# Substitutions in a minibinder against Tctex1 domain-containing protein 2

The target, Tctex1 domain-containing protein 2 from Steinernema: MQQATEKDPEAERDGFVLRPPPSLKFPKSDAKRRVERVVAEALHDKSYEASAVPQWTEEVAACVRAELADLKLPRYKFVVQVSIGEQRGQGLSINSGVFWDSDTDATVGLLYSRDTFFCQVTIYAVYSY

The starting minibinder, 63 residues long: GSLTINPTLQKKKGELLLSLPVSSPDKKARFEVKISQKGNKLEIIIKEKGSDSPIVTRVEIDN

Predicted starting complex, target first:
């Protein structure tokens, strides 16, 4: 596997900072906490209803994207993945992965699990120079 | 049957590649997959045959 490294000589030679300053890096722990909250708020009063699930995924994705926009990180682009399905016992496995510049890009995953359904969310935060 | 969902995102030469492999250890299970796209939004509905409880996956990308 060939990895992209943060040591781009052209970025350093130009004297231009191509990485976010620490205060503008994607805040993984805070973002996860915020997203967990809005997912729970959107879904806490629901029980599985198959015909409603497409609308629930749309609502959750919108809530998550709004929360990410409130972080005010204009150099990031977000990819939000939401999956909702019926809780049918122990048959679900969720394994998120990324292969990119580990200095700037980030991923956050979470699982909101209820008695009758689950909601899995993955956020990919992609730094745009 | 149980399902495994492995969302992965790769950043490759200025492009983003999202992979959403879905697998089941039950080889007798049959699945229907329906994909809809509207702009930067993707909806994927995965339904096991004999089940009325699909998994709905939505992927939305910033403009």
């Amino acid at each position: 596997m060939q990895q992209a490294t943060e040591k781009d000589p052209e970025a350093e030679r130009d004297g231009f900072v191509l990485r976010p300053p620490p205060s503008l890096k994607f805040p993984k722990s805070d973002a996860k906490r915020r997203v967990e909250r809005v997912v729970a708020e959107a879904l806490h009063d629901k029980s599985y209803e198959a015909s409603a699930v497409p609308q629930w995924t749309e609502e959750v994705a919108a809530c998550v994207r709004a929360e990410l926009a409130d972080l005010k990180l204009p150099r990031y682009k977000f990819v939000v993945q939401v999956s909702i399905g019926e809780q049918r016992g122990q048959g679900l496995s969720i394994n998120s992965g990324v292969f990119w510049d580990s200095d700037t890009d980030a991923t956050v995953g979470l699982l909101y699990s209820r008695d009758t359904f689950f909601c899995q969310v993955t956020i990919y935060a992609v730094y745009s120079y | 049957g149980s399902l495994t969902i492995n969302p992965t995102l790769q950043k490759k030469k200025g492009e983003l590649l999202l992979s959403l492999p879905v697998s089941s250890p039950d080889k007798k299970a049959r699945f229907e997959v329906k994909i809809s796209q509207k702009g930067n939004k993707l909806e994927i509905i995965i339904k096991e045959k004999g089940s009325d409880s699909p998994i709905v996956t939505r992927v939305e990308i910033d403009n």

The site offers the binder two strand edges. Binder strand 1 pairs with the target backbone from G91 to F99, laying L9 against target W100 and Y124. Strand 5 pairs with target F78 to I84, with V56, R58 and E60 facing a target helix that carries T57, E58 and R65. From here on, residues belong to the binder unless marked as the target's.

All structures and outcomes here come from prediction, with no affinity measured. Each mutant is made from the baseline, the best design so far, and compared with it.

## 1. E60F

E60F is predicted to diminish binding. Phenylalanine keeps the backbone bond to target V80 and still lies against target A61 and R65, but it cannot form glutamate's salt bridge with that arginine. Losing the charge pair probably costs more than the ring returns in this background.

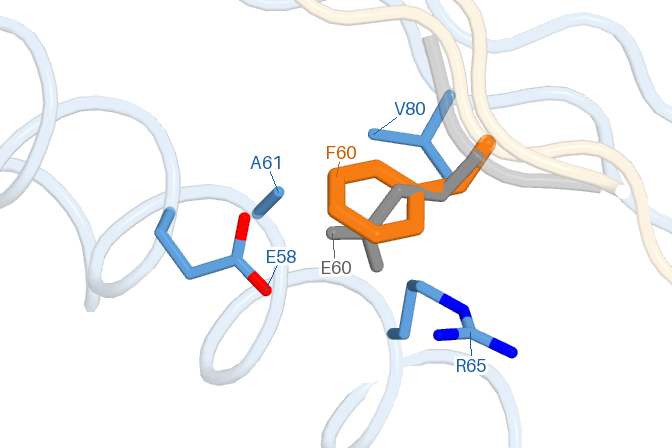
E60F, with the old side chain gray, the new one orange, and target E58, A61, R65 and V80 blue. Dashes in these pictures mark polar contacts in a single prediction; the description keeps to bonds found in a majority of the models.

## 2. P7S, Q10R, K11R

With P7S, Q10R and K11R, the mutant is expected to be a stronger binder and becomes the baseline. Unlike proline, serine has a backbone NH, and S7 now pairs with target N95 while its hydroxyl bonds to target Q81 and Y124. R10 still rests on target F99, and R11 retains the salt bridge to target D105 but loses packing and backbone pairing. Serine is the likeliest contributor, though it is not tested alone.

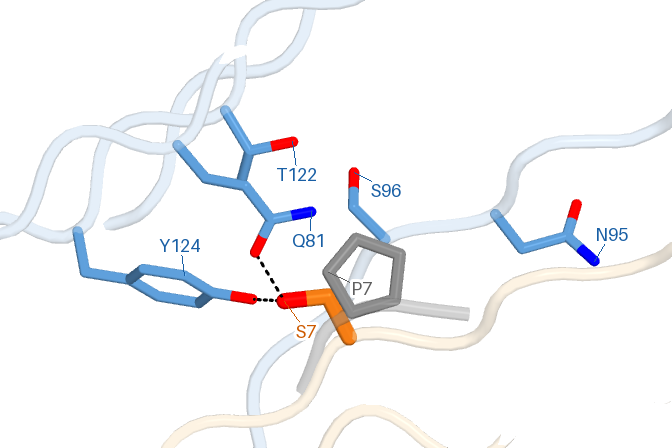
P7S with target Q81, N95 and Y124.

## 3. L9Y, E43T, E60D

Together, L9Y, E43T and E60D are predicted to be damaging. Y9 gains backbone pairing but exchanges contact with target W100 for V79, and T43 gives up a marginal touch on target P54. The shorter D60 still bridges to target R65 but no longer reaches target A61, while D62 loses its own salt bridge. Any of these losses could contribute.

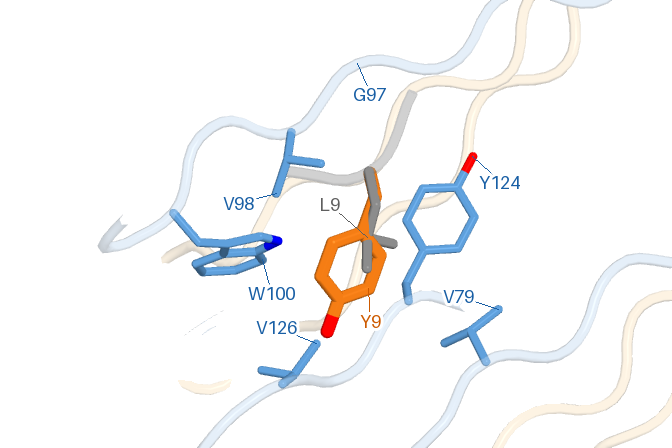
L9Y among target V79, W100 and Y124.

## 4. G1N

G1N leaves predicted binding about the same and is not retained. Either residue only grazes target G91, so the terminus seems to contribute little.

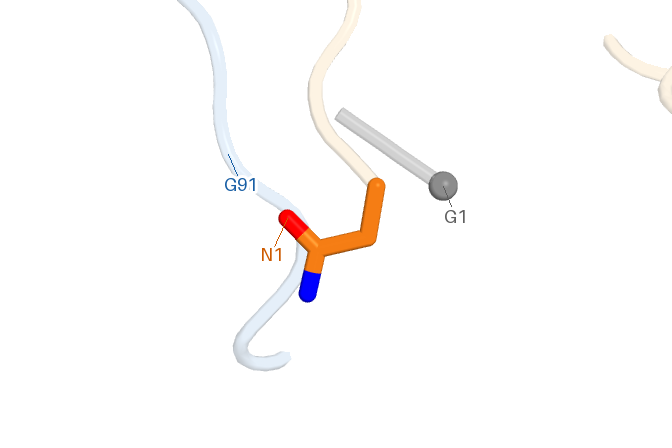
G1N beside target G91.

## 5. E15K, I35S

The E15K, I35S mutant is superior by the score, and both substitutions carry forward. Neither position has a persistent target contact before or after. Elsewhere, I5 gains packing against target L92, and S53 trades a hydrogen bond to target Y48 for packing there and a bond to target R88. The effect may be indirect; the contacts do not establish a cause.

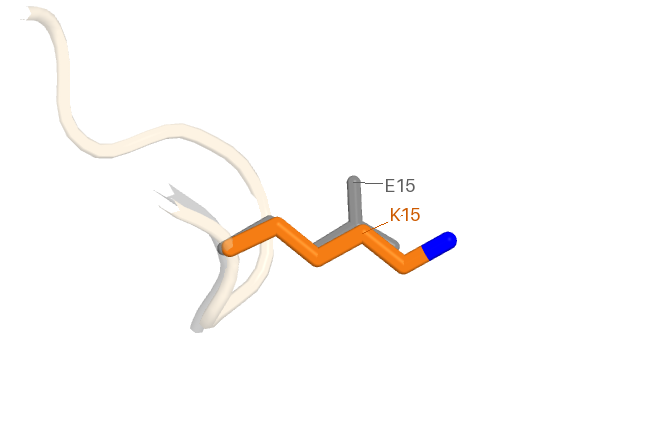
E15K, with no target residue near enough to draw.

## 6. G1N, K38D, T57V, E60F

Combining G1N, K38D, T57V and E60F is predicted to boost binding, giving a new baseline. N1 remains peripheral and D38 is off the interface. Valine, similar to threonine in shape, replaces the hydrogen bond to target S83 with packing, while F60 again gives up the salt bridge to target R65.

Alone, on earlier baselines, G1N was neutral and E60F unfavorable. That suggests either that T57V or K38D compensates, or that the ring suits this background better.

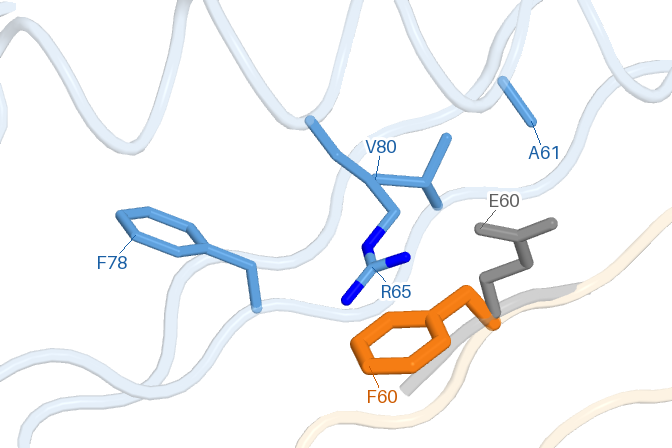
E60F with target A61, R65, F78 and V80.

## 7. N6L, S51E, I55D, D62I

Predicted binding is much weaker with N6L, S51E, I55D and D62I. The binder can no longer be placed reliably, so only the old contacts offer clues. I55D puts a charge where isoleucine met target F118, while N6L and D62I remove polar groups that bonded to target N95 and the target F78 backbone. S51 had only skimmed target R88.

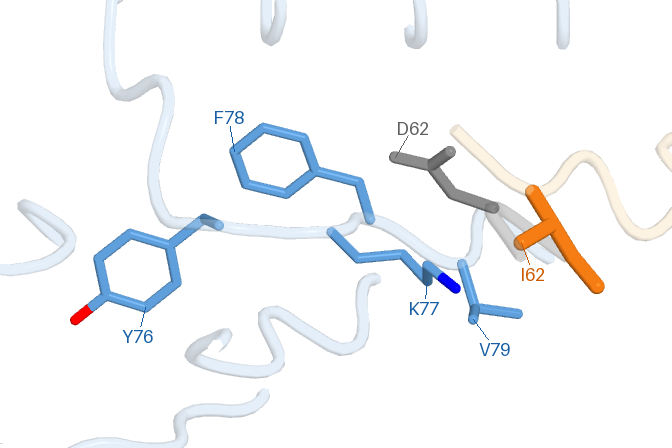
D62I with target Y76, K77, F78 and V79.

## 8. S2D, F60M, I61V

S2D, F60M and I61V yield a mutant that is inferior by the score. D2 gains backbone pairing with target G91, and M60 lies along target E58, A61 and R65. The smaller V61 still meets target V79, but L9 no longer does. Thinner packing there might outweigh the gains, although the contacts give no clear answer.

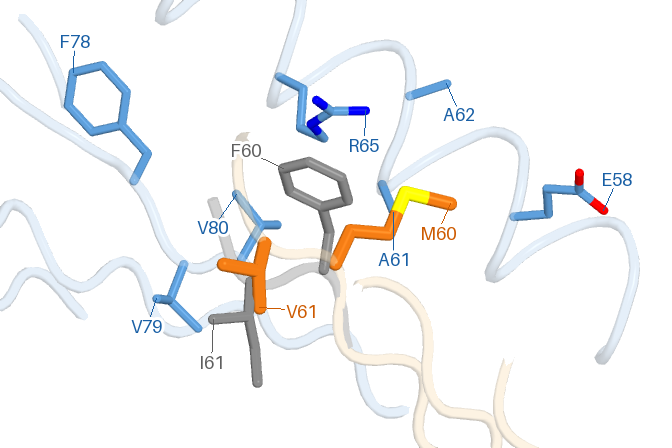
F60M and I61V near target E58, A61, R65 and V79.

## 9. I5S, S7R, S53R, F60M

The mutant carrying I5S, S7R, S53R and F60M is expected to be a far weaker binder. S5 keeps its backbone bonds but loses isoleucine's hydrophobic contact with target L92 and I94. R7 bonds to target Q81, Q120 and T122 while leaving target Y124, R53 forms a salt bridge with target E86, and M60 adds contact with target A61. The new polar interactions plausibly cannot repay the lost nonpolar packing.

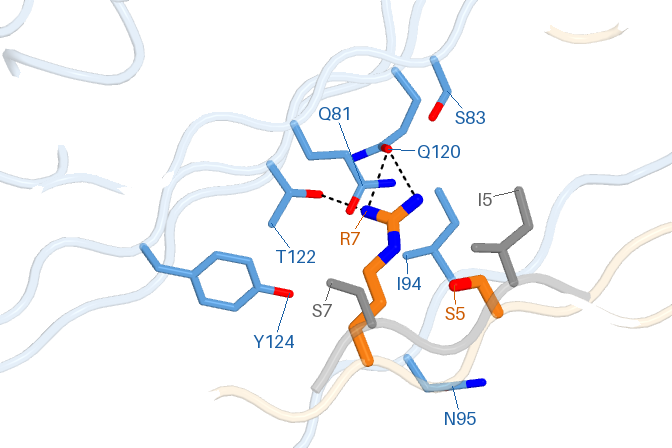
S7R and I5S among target Q81, I94, Q120, T122 and Y124.

## 10. P21K

P21K is predicted to be advantageous and joins the baseline. Neither residue engages the target, but S7 gains a hydrogen bond to the target N95 backbone and I55 regains contact with target L92. Removing a proline from strand 2 may let the binder's sheet settle more favorably.

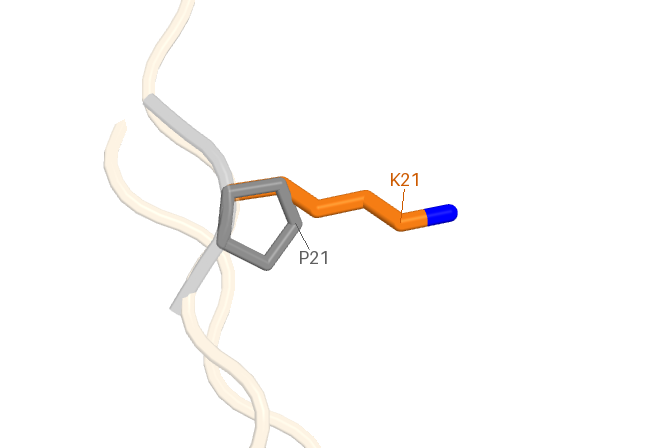
P21K, with no target residue within drawing range.

## 11. R10I, F60E

R10I with F60E is predicted to diminish binding. I10 still leans on target F99, and E60 recovers the salt bridge to target R65, but S7 loses hydrogen bonding to target Y124 and its newly gained bond to target N95. Restoring the charge pair is evidently not enough here, though the two substitutions cannot be separated.

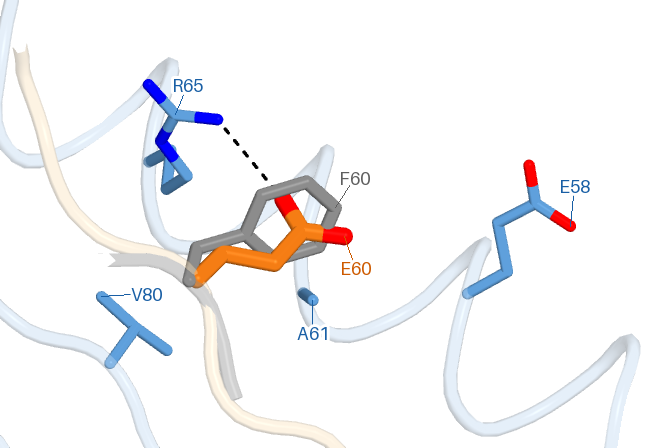
F60E facing target E58, A61, R65 and V80.

## 12. L17V, K41E

L17V and K41E are predicted to be tolerated without benefit, so the baseline stands. Neither position holds a lasting target contact. S7 again loses its added bond to the target N95 backbone, suggesting that this bond alone matters little.

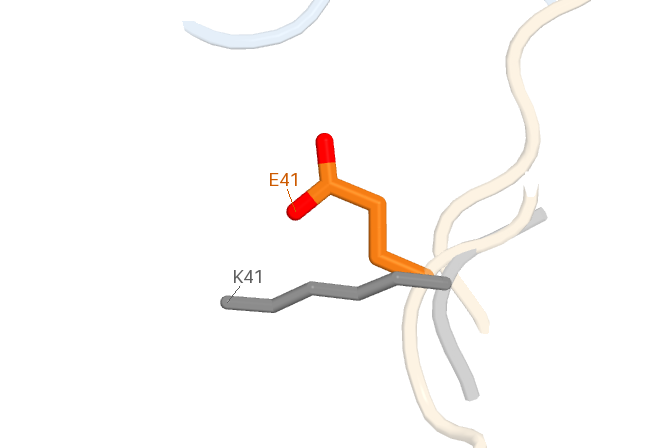
K41E, with no target residue close enough to show.

## 13. N1Y, N6H, L9P

With N1Y, N6H and L9P, predicted binding is weaker. P9 still touches target W100 and Y124 but loses backbone pairing with target G97 and F99, consistent with proline's missing NH and poor fit in a strand. H6 contacts target N95 without asparagine's hydrogen bond. Y1 reaches target R88, apparently too little to compensate.

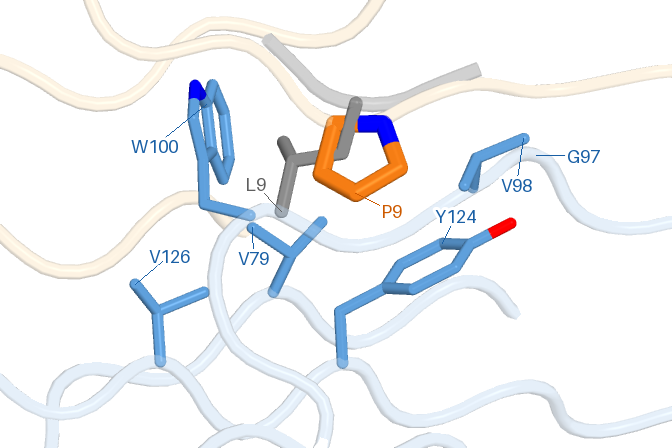
L9P with target V79, G97, W100 and Y124.

## 14. N6D, L20I

N6D and L20I make no appreciable difference to predicted binding and are not kept. Aspartate, close to asparagine in shape, preserves the hydrogen bond to target N95, and position 20 still only brushes target Q81. S7 loses its bonding to target Y124 here too, so that loss is unlikely to explain mutant 11 by itself.

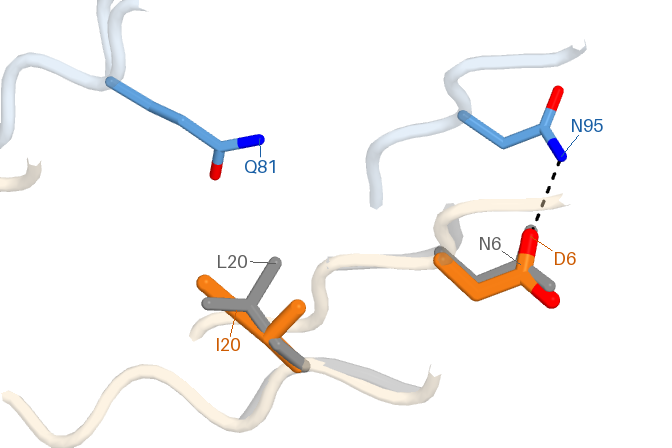
N6D and L20I near target Q81 and N95.

## 15. L3R, L20R, P54Q, F60Y

The set L3R, L20R, P54Q and F60Y is predicted to be severely damaging. R3 holds its backbone pairing but loses leucine's contact with target L92, and R20 brings a charge to the margin near target Q81. Q54 adds hydrogen bonds to target Y48 and A50, while Y60 keeps phenylalanine's contacts and adds target A61. As in mutant 9, lost hydrophobic cover on target L92 is a reasonable suspect.

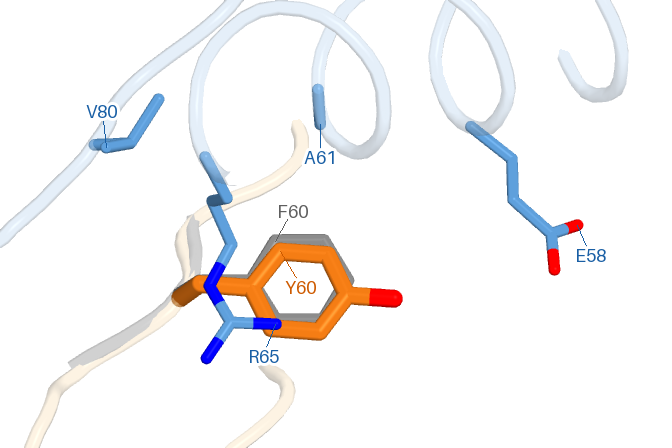
F60Y alongside target E58, A61, R65 and V80.

## 16. S23T, K49E

The S23T, K49E mutant is level with the baseline by the score and does not replace it. Both positions lie off the interface, and the contacts are unchanged.

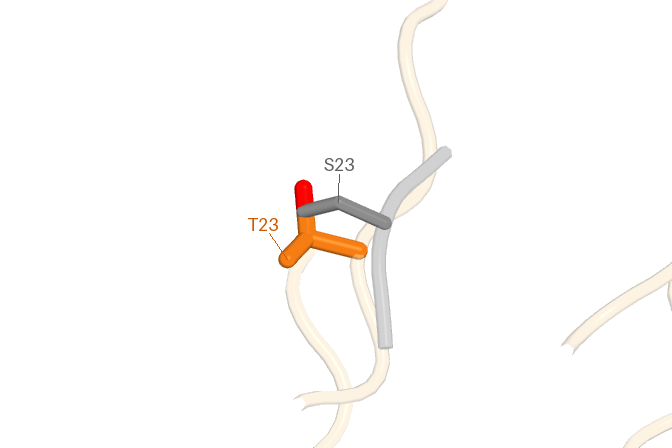
S23T, with no target residue near enough to appear.

## 17. S24P, S36T, K41E

Predicted binding holds steady with S24P, S36T and K41E, and none is carried forward. The two loop positions stay clear of the target. E41 now forms a salt bridge with target R65, which it did not in mutant 12, but this brings no net gain.

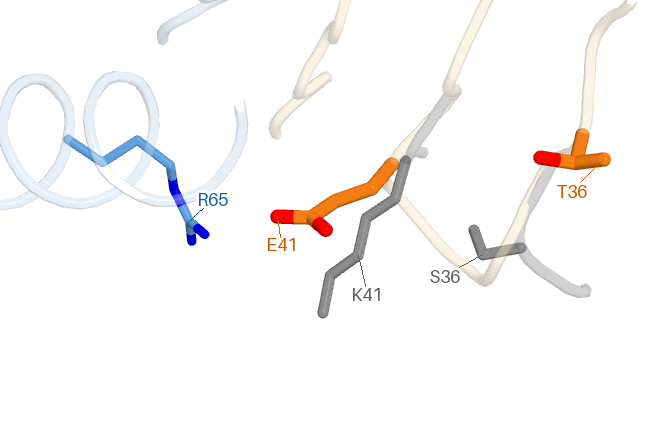
K41E and S36T with target R65.

## 18. N63L

N63L is predicted to diminish binding sharply. The terminal asparagine only grazed target K77, whereas leucine bonds to it through the backbone. Elsewhere, R11 gains hydrogen bonds and S7 loses its backbone bond to target Y124. These small shifts do not explain so large a drop.

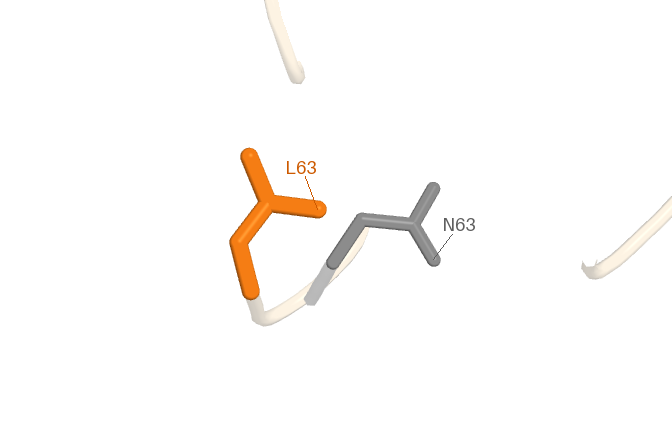
N63L, with no target residue close enough to draw.

## The final design

Mutant 10 is the best overall and is expected to be a far stronger binder than the start, with a confidently predicted interface. It carries G1N, P7S, Q10R, K11R, E15K, P21K, I35S, K38D, T57V and E60F.

Its sequence: NSLTINSTLRRKKGKLLLSLKVSSPDKKARFEVKSSQDGNKLEIIIKEKGSDSPIVVRVFIDN

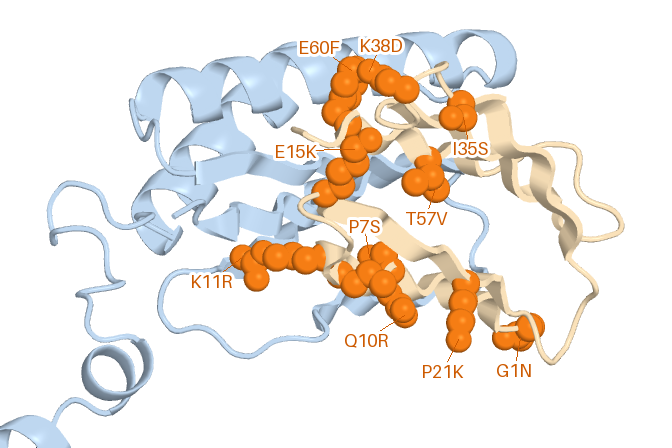
The final complex, with the target pale blue, the binder pale orange and side chains that differ from the start as orange spheres.

## What this target wants

The predictions favor backbone pairing along both target edges, supported by hydrophobic side chains. On strand 1, that means L3 and I5 over target L92, and L9 against target V79, W100 and Y124. Polar residues complete this side: a hydrogen-bonding asparagine or aspartate at 6, a small serine at 7 near target Q81, and a positive charge at 11 for target D105.

Along strand 5, the favored design uses nonpolar I55, V56, V57, V59 and I61, flanked by S53 bonding to target E86 and R88 and by D62 bonding to the target F78 backbone. R58 and position 60 face the target helix. The best design has phenylalanine at 60, but glutamate is preferred in the starting background, so that choice appears to depend on context.

The predictions argue against proline in strands 1 and 2, polar or charged replacements at 3, 5 and 55, and leucine at 63. Only the lessons at 21 and 63 rest on single substitutions; the others are inferred from combinations. Added salt bridges and hydrogen bonds do not reliably improve predicted binding, while positions outside the interface can matter.